# Side-chain substitutions in a nanobody designed against an oomycete dynein light chain

The starting design was a 122-residue nanobody modelled against a dynein light chain from Oomycota. All structures and changes in binding described here came from computation, not measurement. Residues are numbered sequentially along each chain, not by an antibody scheme.

Target: MRGKVSSKTVVYAEDMTEPMLDKVTTLAKDAFQLQITAGKTFSSIADFIRRNMEKEYGRGWNCVVGNSFGAFVTHEIKTYVYFSVTFGVSILLWKT

Starting nanobody: QVQLQESGGGLVQAGGSLRLSCAASGSISGIKSMGWYRQAPGKEREFVATIFWSGSTDYADSVKGRFTISRDNAKNTVYLQMNSLKPEDTAVYYCAVLRSSSYSSDELERYWGQGTQVTVSS

Here is the predicted structure of the unmutated complex.
Amino acid sequence: MRGKVSSKTVVYAEDMTEPMLDKVTTLAKDAFQLQITAGKTFSSIADFIRRNMEKEYGRGWNCVVGNSFGAFVTHEIKTYVYFSVTFGVSILLWKT
Amino acid sequence: QVQLQESGGGLVQAGGSLRLSCAASGSISGIKSMGWYRQAPGKEREFVATIFWSGSTDYADSVKGRFTISRDNAKNTVYLQMNSLKPEDTAVYYCAVLRSSSYSSDELERYWGQGTQVTVSS
């Protein structure tokens, strides 16, 4: 089977270190491969990102994946990002 | 352009273990992930496990805690260790590779193996 997966990273807002942002964008890109290849839901994708951030940076991570949403969250310093890696889908990730 | 060779399938009793292997050859530069899918008679092919070249892994809920996917860093070979096997794990298991297109790094191509039969008797 051959298919197209277009990925483009756009960061809308962040309070995050460069190494952490690199990790987050890699996780998001991996997660969206699962949507295309395995039919994973947005909530499963959010959980994948959350669990892998937890492994590396400790507990307390939260993730929202959706087409369009408004959100305001309290987060620890340097643990917030609002971004996209695929057209039409946004990701909000933060630690409390 | 990518050849996949699966091995390790067979007949095992419930509660037993098997280890599947899949070696990728040919146009293997640009691999993003390798994984396993399975198809039981009369059912659609379903996701089992994947390992990304970044090191992250994921599993279907039905196999979490029982199956482990791993990769040999020196080779383009992945393994699926299947423990605590159940009759409902009976299926043809297919290896799959996802790699970047030679034309664009934003395009992904998916290649399938021929499949290996796993049969779990009660």
């Amino acid at each position: 089977m051959r298919g197209k997966v277009s990925s483009k990273t756009v960061v809308y807002a962040e309070d995050m270190t460069e190494p952490m942002l690199d990790k987050v964008t890699t996780l998001a890109k991996d997660a969206f491969q699962l949507q295309i290849t395995a039919g994973k839901t947005f909530s499963s994708i959010a959980d994948f990102i959350r669990r892998n951030m937890e492994k590396e940076y400790g507990r307390g991570w939260n993730c929202v994946v959706g087409n369009s949403f408004g959100a305001f969250v309290t987060h620890e310093i340097k643990t917030y990002v609002y971004f996209s890696v695929t057209f039409g889908v946004s990701i909000l990730l933060w630690k409390t | 352009q990518v050849q996949l060779q699966e091995s390790g399938g067979g007949l095992v009793q419930a509660g037993g273990s098997l280890r599947l292997s899949c070696a990728a050859s040919g146009s293997i530069s640009g691999i993003k992930s390798m994984g396993w899918y399975r198809q039981a008679p009369g059912k659609e092919r379903e996701f089992v496990a994947t390992i990304f070249w970044s090191g992250s892994t994921d599993y279907a809920d039905s196999v979490k805690g029982r199956f482990t996917i791993s990769r040999d860093n020196a080779k383009n070979t992945v393994y699926l260790q299947m423990n605590s096997l159940k009759p409902e794990d009976t299926a043809v298991y297919y290896c799959a590779v996802l790699r970047s297109s030679s034309y664009s790094s934003d395009e992904l191509e998916r290649y399938w193996g021929q499949g290996t039969q796993v049969t779990v008797s009660s």

The nanobody's CDR2 and nearby framework lay against a helical face of the target. Binder Phe52 packed on target Asp30, Gln33, Leu34 and Phe48, while binder Asp58 formed salt bridges with target Lys40 and Arg51. CDR3 ran along the target's N-terminal stretch, from Met1 to Val5, and also reached target Gln33 and Thr37.

Each round made substitutions in the binder and compared the result with the baseline, meaning the best design so far.

## Round 1: F52Y

In silico, the F52Y variant's affinity fell far below the baseline's. Binder Phe52 in CDR2 had packed on target Asp30, Gln33, Leu34 and Phe48, but with tyrosine no reliable complex emerged. Tyrosine adds only a hydroxyl, which suggests that this partly hydrophobic site lacked room or a hydrogen-bond partner for it. The starting design stayed.

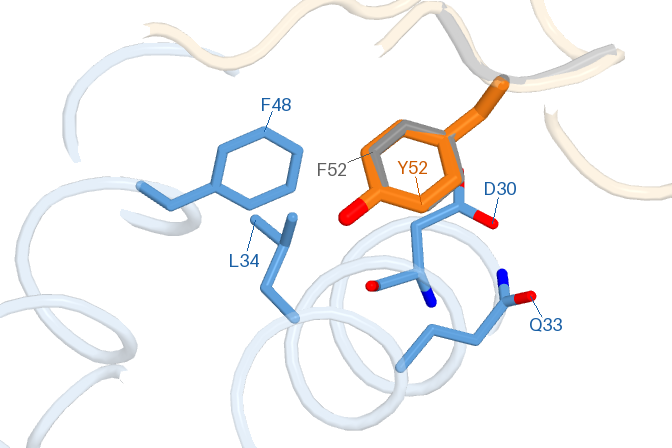
F52Y laid onto the earlier pose beside target Asp30, Gln33, Leu34 and Phe48, with the old side chain gray, the new one orange and target residues blue. Each close-up shows one of several predicted models, with close polar atoms joined by dashes; the discussion ignores those that don't recur across predictions.

## Round 2: L98N

L98N came back as a predicted affinity gain. Binder Leu98 in CDR3 had packed on target Gln33 and Thr37, whereas asparagine only grazed Thr37. Binder Phe47 also lost its packing on target Leu34. A small amide is plausible beside polar residues, but these thinner contacts did not explain the gain. L98N entered the baseline.

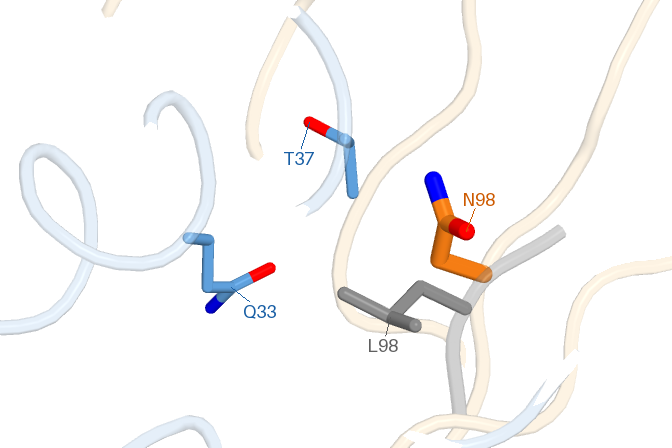
L98N with target Gln33 and Thr37.

## Round 3: S56D+Y103F

If S56D+Y103F were made, binding would probably be compromised. Binder Ser56 in CDR2 had packed on target Phe48 and hydrogen-bonded to target Asn52. Aspartate gained a salt bridge to target Lys23 and packed on Leu27, Phe48 and Asn52, but sat close to the target's negatively charged Asp30. That repulsion may have outweighed the salt bridge. Binder position 103 in CDR3 made no lasting contact either way, though its effect was not separated. Neither substitution was kept.

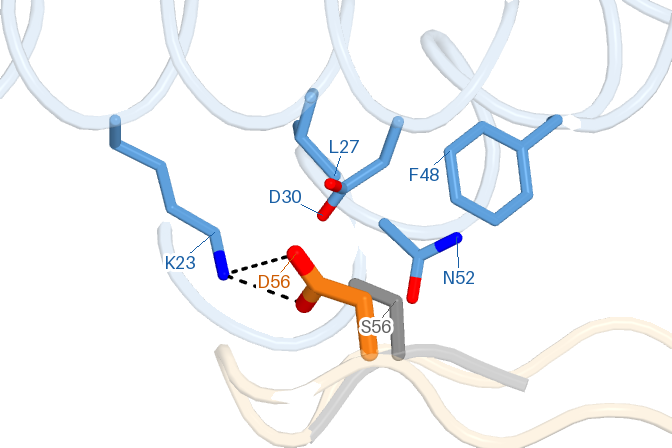
S56D with target Lys23, Leu27, Asp30, Phe48 and Asn52.

## Round 4: K32Y+F52Y+Y103T

The computed verdict on K32Y+F52Y+Y103T was much worse binding. Binder Lys32 in CDR1 had only brushed target Gln33, and binder Tyr103 had no steady partner. The variant could not be placed with confidence. F52Y had done that alone, so little could be learned about its companions, and the baseline stood.

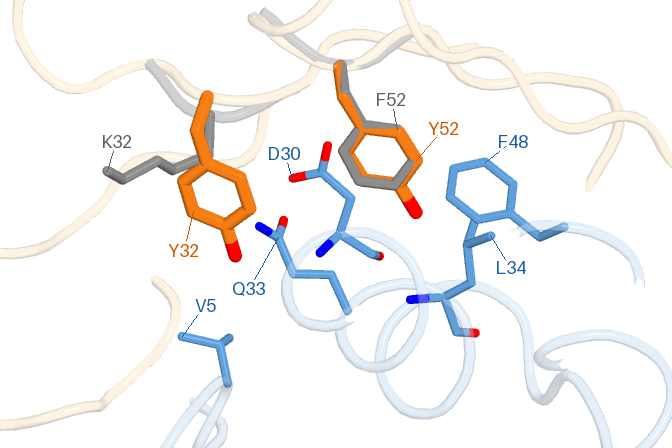
F52Y and K32Y laid onto the earlier pose, with target Val5, Asp30, Gln33, Leu34 and Phe48.

## Round 5: R110L

For R110L, predicted affinity marked an improvement over the baseline. Binder Arg110 in CDR3 had touched target Met1 and Thr37. Leucine gave up Thr37 but kept both the packing on Met1 and the backbone hydrogen bond to it.

Elsewhere, binder Ser33 gained a hydrogen bond to target Gln33. Binder Tyr37 now packed on target Thr37 and hydrogen-bonded to its side chain instead of its backbone, while binder Asp58 and Tyr59 lost contacts with target Leu34 and Lys40, respectively. Leucine may suit the nonpolar methionine, and may have let its neighbours settle differently. R110L was carried forward.

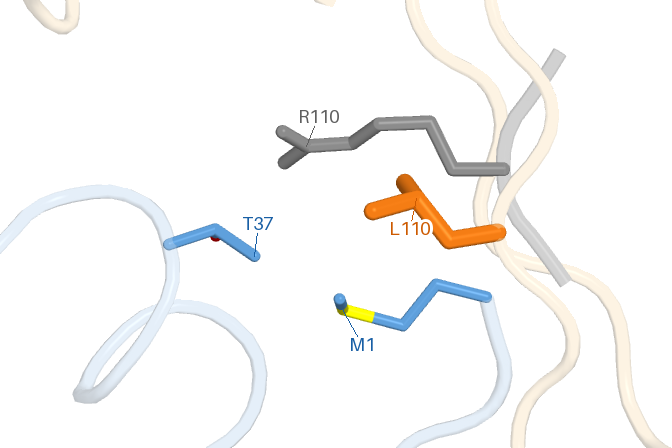
R110L with target Met1 and Thr37.

## Round 6: L108W

Modelled binding deteriorated after L108W. Binder Leu108 in CDR3 had packed on target Val5 and Gln33. The larger tryptophan spread over target Met1 through Lys4, Ile36 and Thr37, keeping the backbone hydrogen bond to Gly3. However, binder Ser33 lost its hydrogen bond to target Gln33, and binder Glu107 lost a salt bridge to target Arg2. In this background, the extra packing may not have repaid those losses. Leucine stayed.

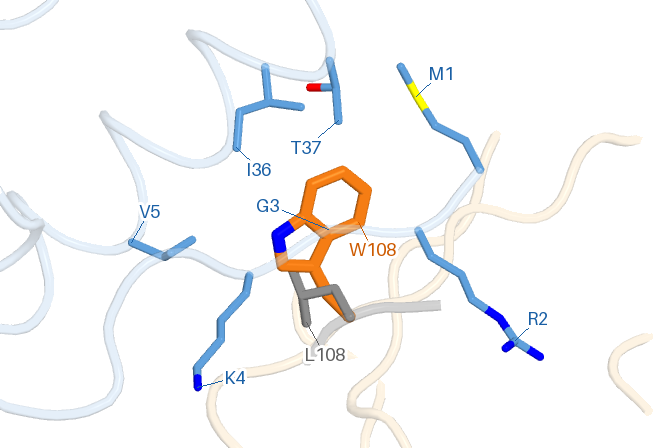
L108W with target Met1 through Val5, Ile36 and Thr37.

## Round 7: F52K

The F52K variant's computed affinity dropped steeply, and no credible pose was found. Lysine might seem a natural partner for target Asp30, but a flexible, charged chain probably could not replace the ring's packing on target Leu34 and Phe48. The baseline kept Phe52.

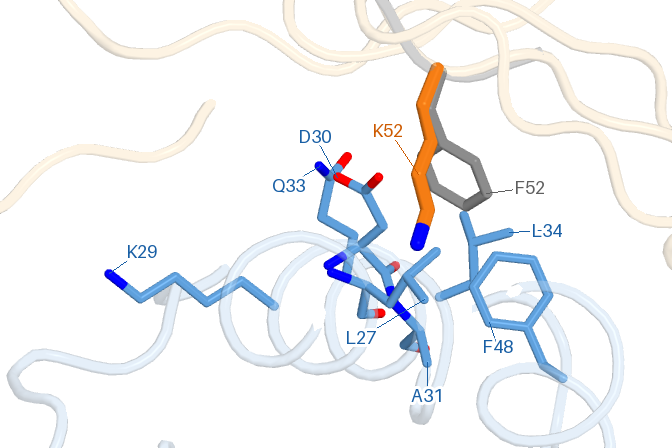
F52K laid onto the earlier pose, with target residues including Asp30, Gln33, Leu34 and Phe48.

## Round 8: T50I+D58F+S101E

T50I+D58F+S101E was flagged as a probable large affinity loss. In CDR2, binder Thr50 had packed on target Leu34, while isoleucine barely reached Leu34 and Thr37. Phenylalanine at binder position 58 packed on target Leu34, Lys40 and Phe48, but could not make the aspartate's salt bridges to Lys40 and Arg51. Position 101 in CDR3 had no steady contact before or after.

Binder Phe47, Glu107 and Leu108 also lost interactions. The missing salt bridges were a likely cause, though no substitution was isolated. All three were discarded.

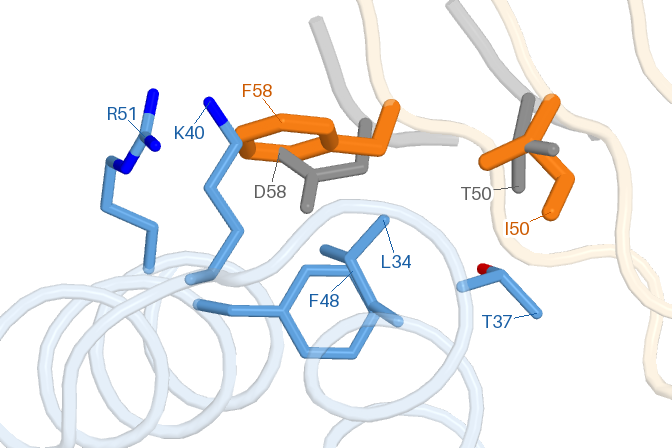
D58F and T50I with target Leu34, Thr37, Lys40, Phe48 and Arg51.

## Round 9: F52W+L110Q

Making F52W+L110Q would probably weaken binding severely. The model gave no dependable pose, so the new contacts were unknown. Tryptophan may have been too bulky for the site by target Leu34 and Phe48, and glutamine may have suited target Met1 less than leucine had. Neither was adopted.

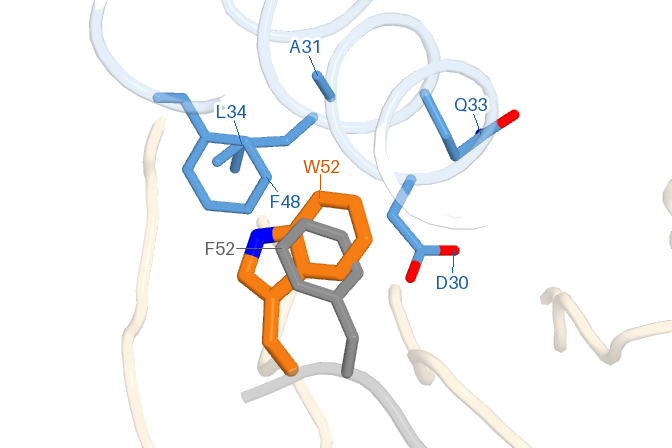
F52W with target Asp30, Ala31, Gln33, Leu34 and Phe48.

## Round 10: F52Y

Tried on the baseline containing L98N and R110L, F52Y received a verdict of far worse predicted binding. Again no convincing pose replaced the one with the phenyl ring against the target's helices. The CDR3 changes had apparently not made the hydroxyl acceptable, and Phe52 remained.

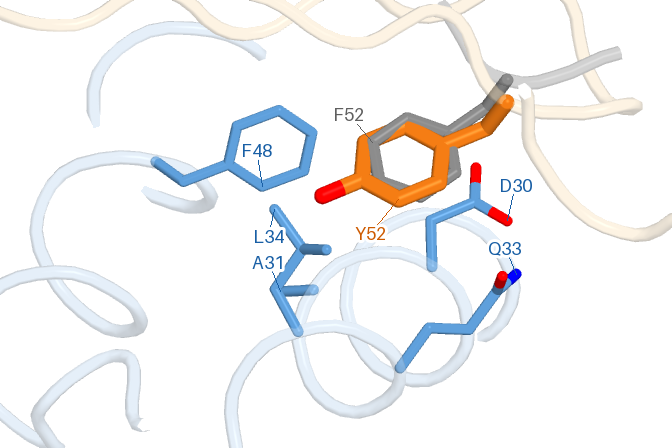
F52Y with target Asp30, Ala31, Gln33, Leu34 and Phe48.

## Round 11: K32L

K32L registered a large decline in predicted affinity and left the binding mode uncertain. Binder Lys32 had only grazed target Gln33, so its contacts did not explain the result. Lysine may have mattered through its charge or the shape of CDR1. It was retained.

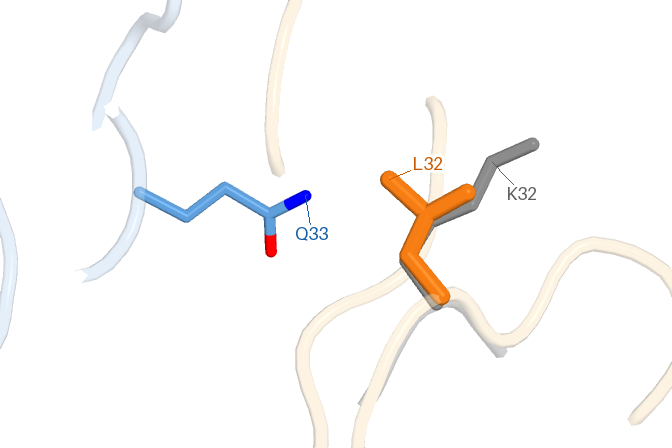
K32L with target Gln33.

## Round 12: K32P+N98L+S102P

Predicted binding deteriorated sharply after K32P+N98L+S102P, with no trustworthy complex. Binder Lys32 and Asn98 had lightly touched target Gln33, and binder Ser102 in CDR3 had no steady contact. Proline restricts the backbone and removes its hydrogen-bond donor, so either proline could have distorted a loop. The cause stayed unresolved and the baseline was unchanged.

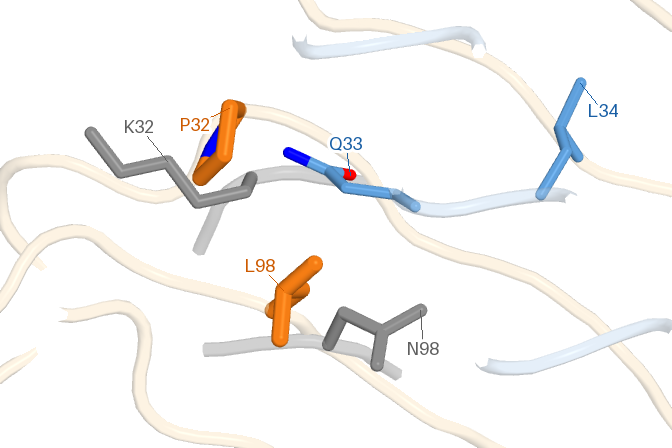
N98L and K32P with target Gln33 and Leu34.

## Round 13: F52L+N98H+L110W

In silico, F52L+N98H+L110W bound far more weakly than the baseline and yielded no reliable pose. Leucine at binder position 52 was hydrophobic but lacked the flat ring that had lain on the target's helices. Histidine and tryptophan added bulk where the old residues had met target Gln33 and Met1. Any of these could have contributed, and none was kept.

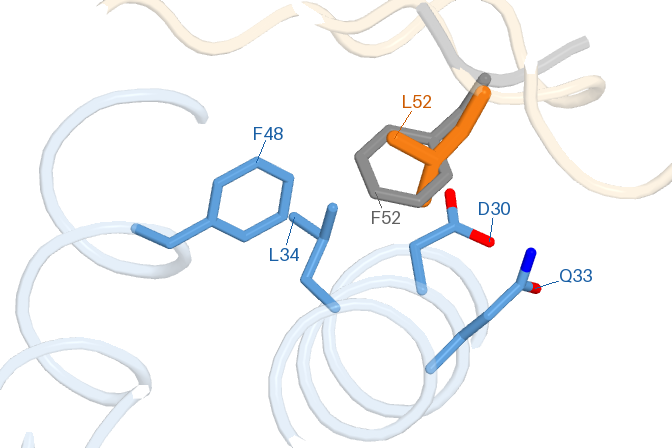
F52L with target Asp30, Gln33, Leu34 and Phe48.

## Round 14: D106G

D106G raised a flag for a large predicted affinity loss. Binder Asp106 in CDR3 had made a backbone hydrogen bond with target Val5 and packed on target Ser7. Glycine hardly touched either, and binder Glu107 lost its salt bridge to target Arg2. Glycine can make the same backbone bond, so its flexibility and missing side chain probably loosened this stretch of the loop. Asp106 stayed.

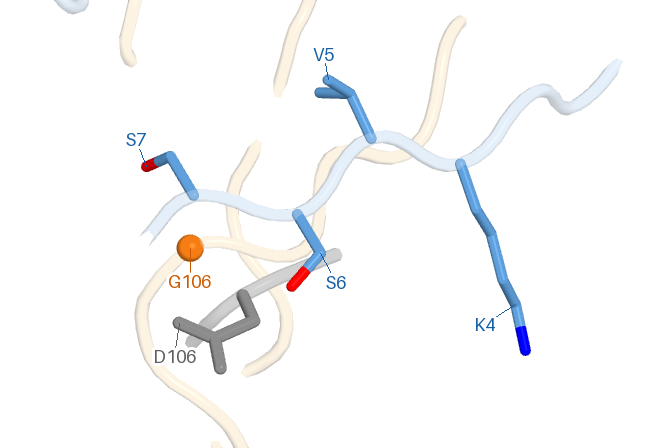
D106G with target Lys4, Val5, Ser6 and Ser7.

## Round 15: S33N+S56N

With S33N+S56N, binding would be expected to improve. Asparagine at binder position 33 in CDR1 kept the serine's hydrogen bond to target Gln33. At binder position 56, packing on target Phe48 gave way to a hydrogen bond with target Asp30. A neutral amide can donate to that carboxylate, whereas the aspartate of round 3 had brought a like charge. This was a plausible source of the gain, but neither substitution was tested alone. Both joined the baseline.

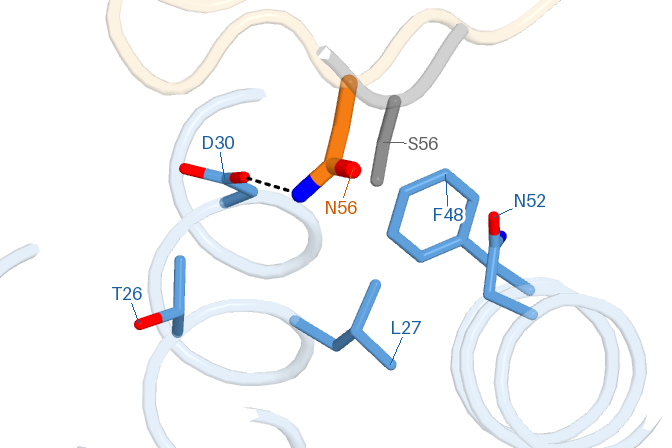
S56N with target Thr26, Leu27, Asp30, Phe48 and Asn52.

## Round 16: D58N+Y103R+L110R

The modelled verdict for D58N+Y103R+L110R was much weaker binding. Asparagine at binder position 58 packed on target Leu34 and Phe48 but lost the salt bridges to Lys40 and Arg51. Binder Arg110 engaged target Thr37 without the backbone bond to Met1, and position 103 still had no steady contact.

The pose shifted, and binder Tyr37 and Phe47 lost contacts with target Thr37 and Leu34, respectively. As in round 8, removing the acid looked costly, although undoing R110L may also have hurt. The variant was dropped.

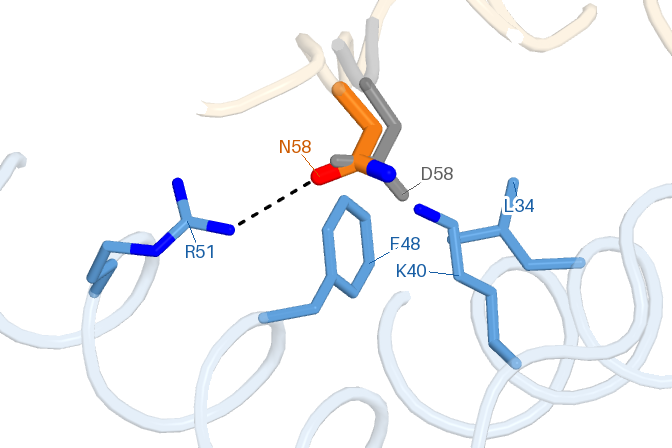
D58N with target Leu34, Lys40, Phe48 and Arg51.

## Round 17: N98L

For N98L, predicted affinity showed no real departure from the baseline. Binder Asn98 had skimmed target Gln33 and Thr37, and leucine packed on both. Binder Asp58 gained packing on target Leu34, while binder Leu108 lost it on target Gln33. Asparagine had been favored in round 2, so the preference here seemed to depend on the surrounding residues. The baseline kept Asn98.

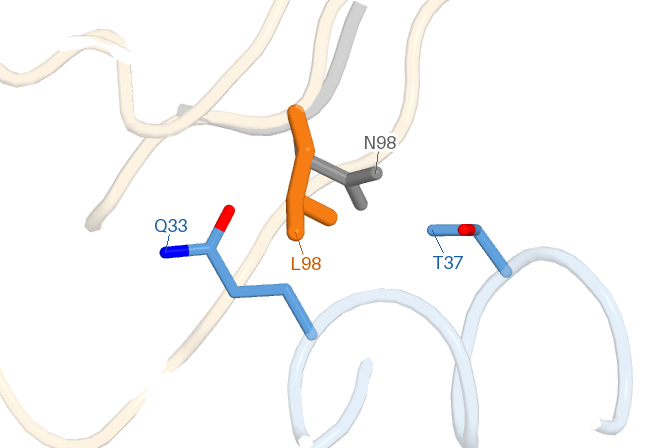
N98L with target Gln33 and Thr37.

## Round 18: W53S+N98L+L108W

Computed binding improved after W53S+N98L+L108W. Binder position 53 in CDR2 had no steady target contact with either side chain. Binder Leu98 turned light contact into packing on target Gln33, Ile36 and Thr37. Binder Trp108 exchanged target Val5 and Gln33 for Met1 through Lys4 and Ile36, preserving the backbone bond to Gly3. Binder Lys32, Asp58 and Asp106 gained packing, while binder Leu110 lost its contact with target Thr37.

Alone, N98L had been neutral and L108W unfavorable, the latter on an earlier baseline. The two may have cooperated around target Ile36, but W53S or the asparagines from round 15 could also have made the difference. All three substitutions were carried forward.

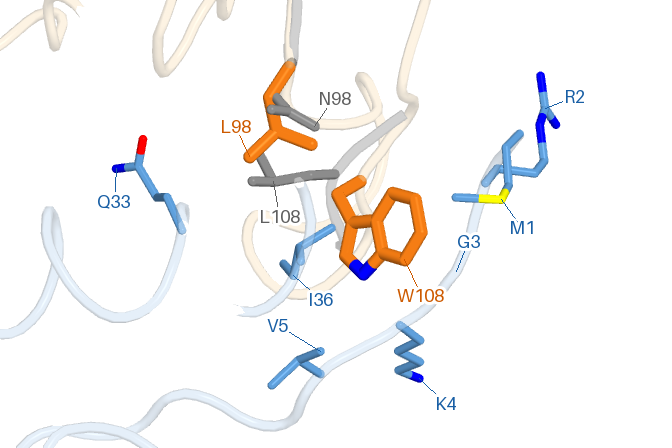
L108W and N98L with target Met1 through Val5, Gln33 and Ile36.

## Round 19: N33Q

The N33Q variant's predicted affinity fell far below the baseline's. Binder Asn33 had hydrogen-bonded to target Gln33. Glutamine, one methylene longer, instead bonded to and packed on target Thr37. Binder Tyr37 switched from that threonine's side chain to its backbone and lost packing on target Ala38, while binder Phe47 lost target Leu34. The longer amide seemed to overshoot its partner and disturb the framework contacts. Asn33 was kept.

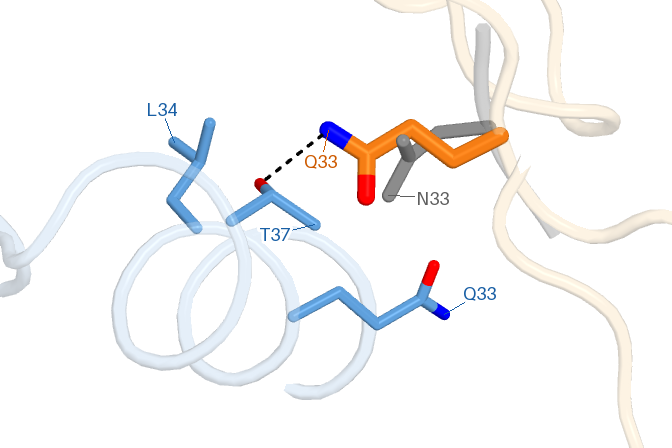
N33Q with target Gln33, Leu34 and Thr37.

## The final design

The best design was the one from round 18, with a confidently modelled interface and far better predicted binding than the start. It carried S33N+W53S+S56N+L108W+R110L, with position 98 back at its original leucine.

Final nanobody: QVQLQESGGGLVQAGGSLRLSCAASGSISGIKNMGWYRQAPGKEREFVATIFSSGNTDYADSVKGRFTISRDNAKNTVYLQMNSLKPEDTAVYYCAVLRSSSYSSDEWELYWGQGTQVTVSS

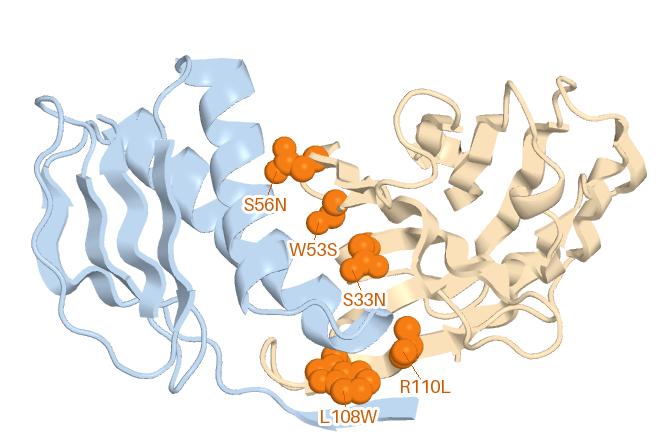
The final complex, with the target pale blue, the binder pale orange and side chains that differ from the start as orange spheres.

## What this target wants from a binder

On the helical face, the predictions favored phenylalanine at binder position 52, against target Asp30, Gln33, Leu34 and Phe48, with binder Tyr37, Phe47 and Thr50 packing nearby. Around it they favored short, neutral hydrogen-bonding side chains: serine or asparagine at 33 for target Gln33, and Ser54 and Asn56 for target Asp30. Binder Asp58 supplied the negative charge for target Lys40 and Arg51.

Along the target's N-terminus, they favored a CDR3 whose residues 106, 108 and 110 made backbone hydrogen bonds to target Val5, Gly3 and Met1. Aspartate suited 106 and leucine suited 110, while binder Glu109 paired with target Arg2. The choice of side chain at 98 and 108 depended on context, and Trp108 was favored only in a design that also had Leu98 and Ser53.

The predictions argued against replacing binder Phe52 or Lys32, putting glycine at 106, or lengthening 33 to glutamine. Less directly, since these came in combinations, they also disfavored removing the charge at 58 or placing an acid beside target Asp30.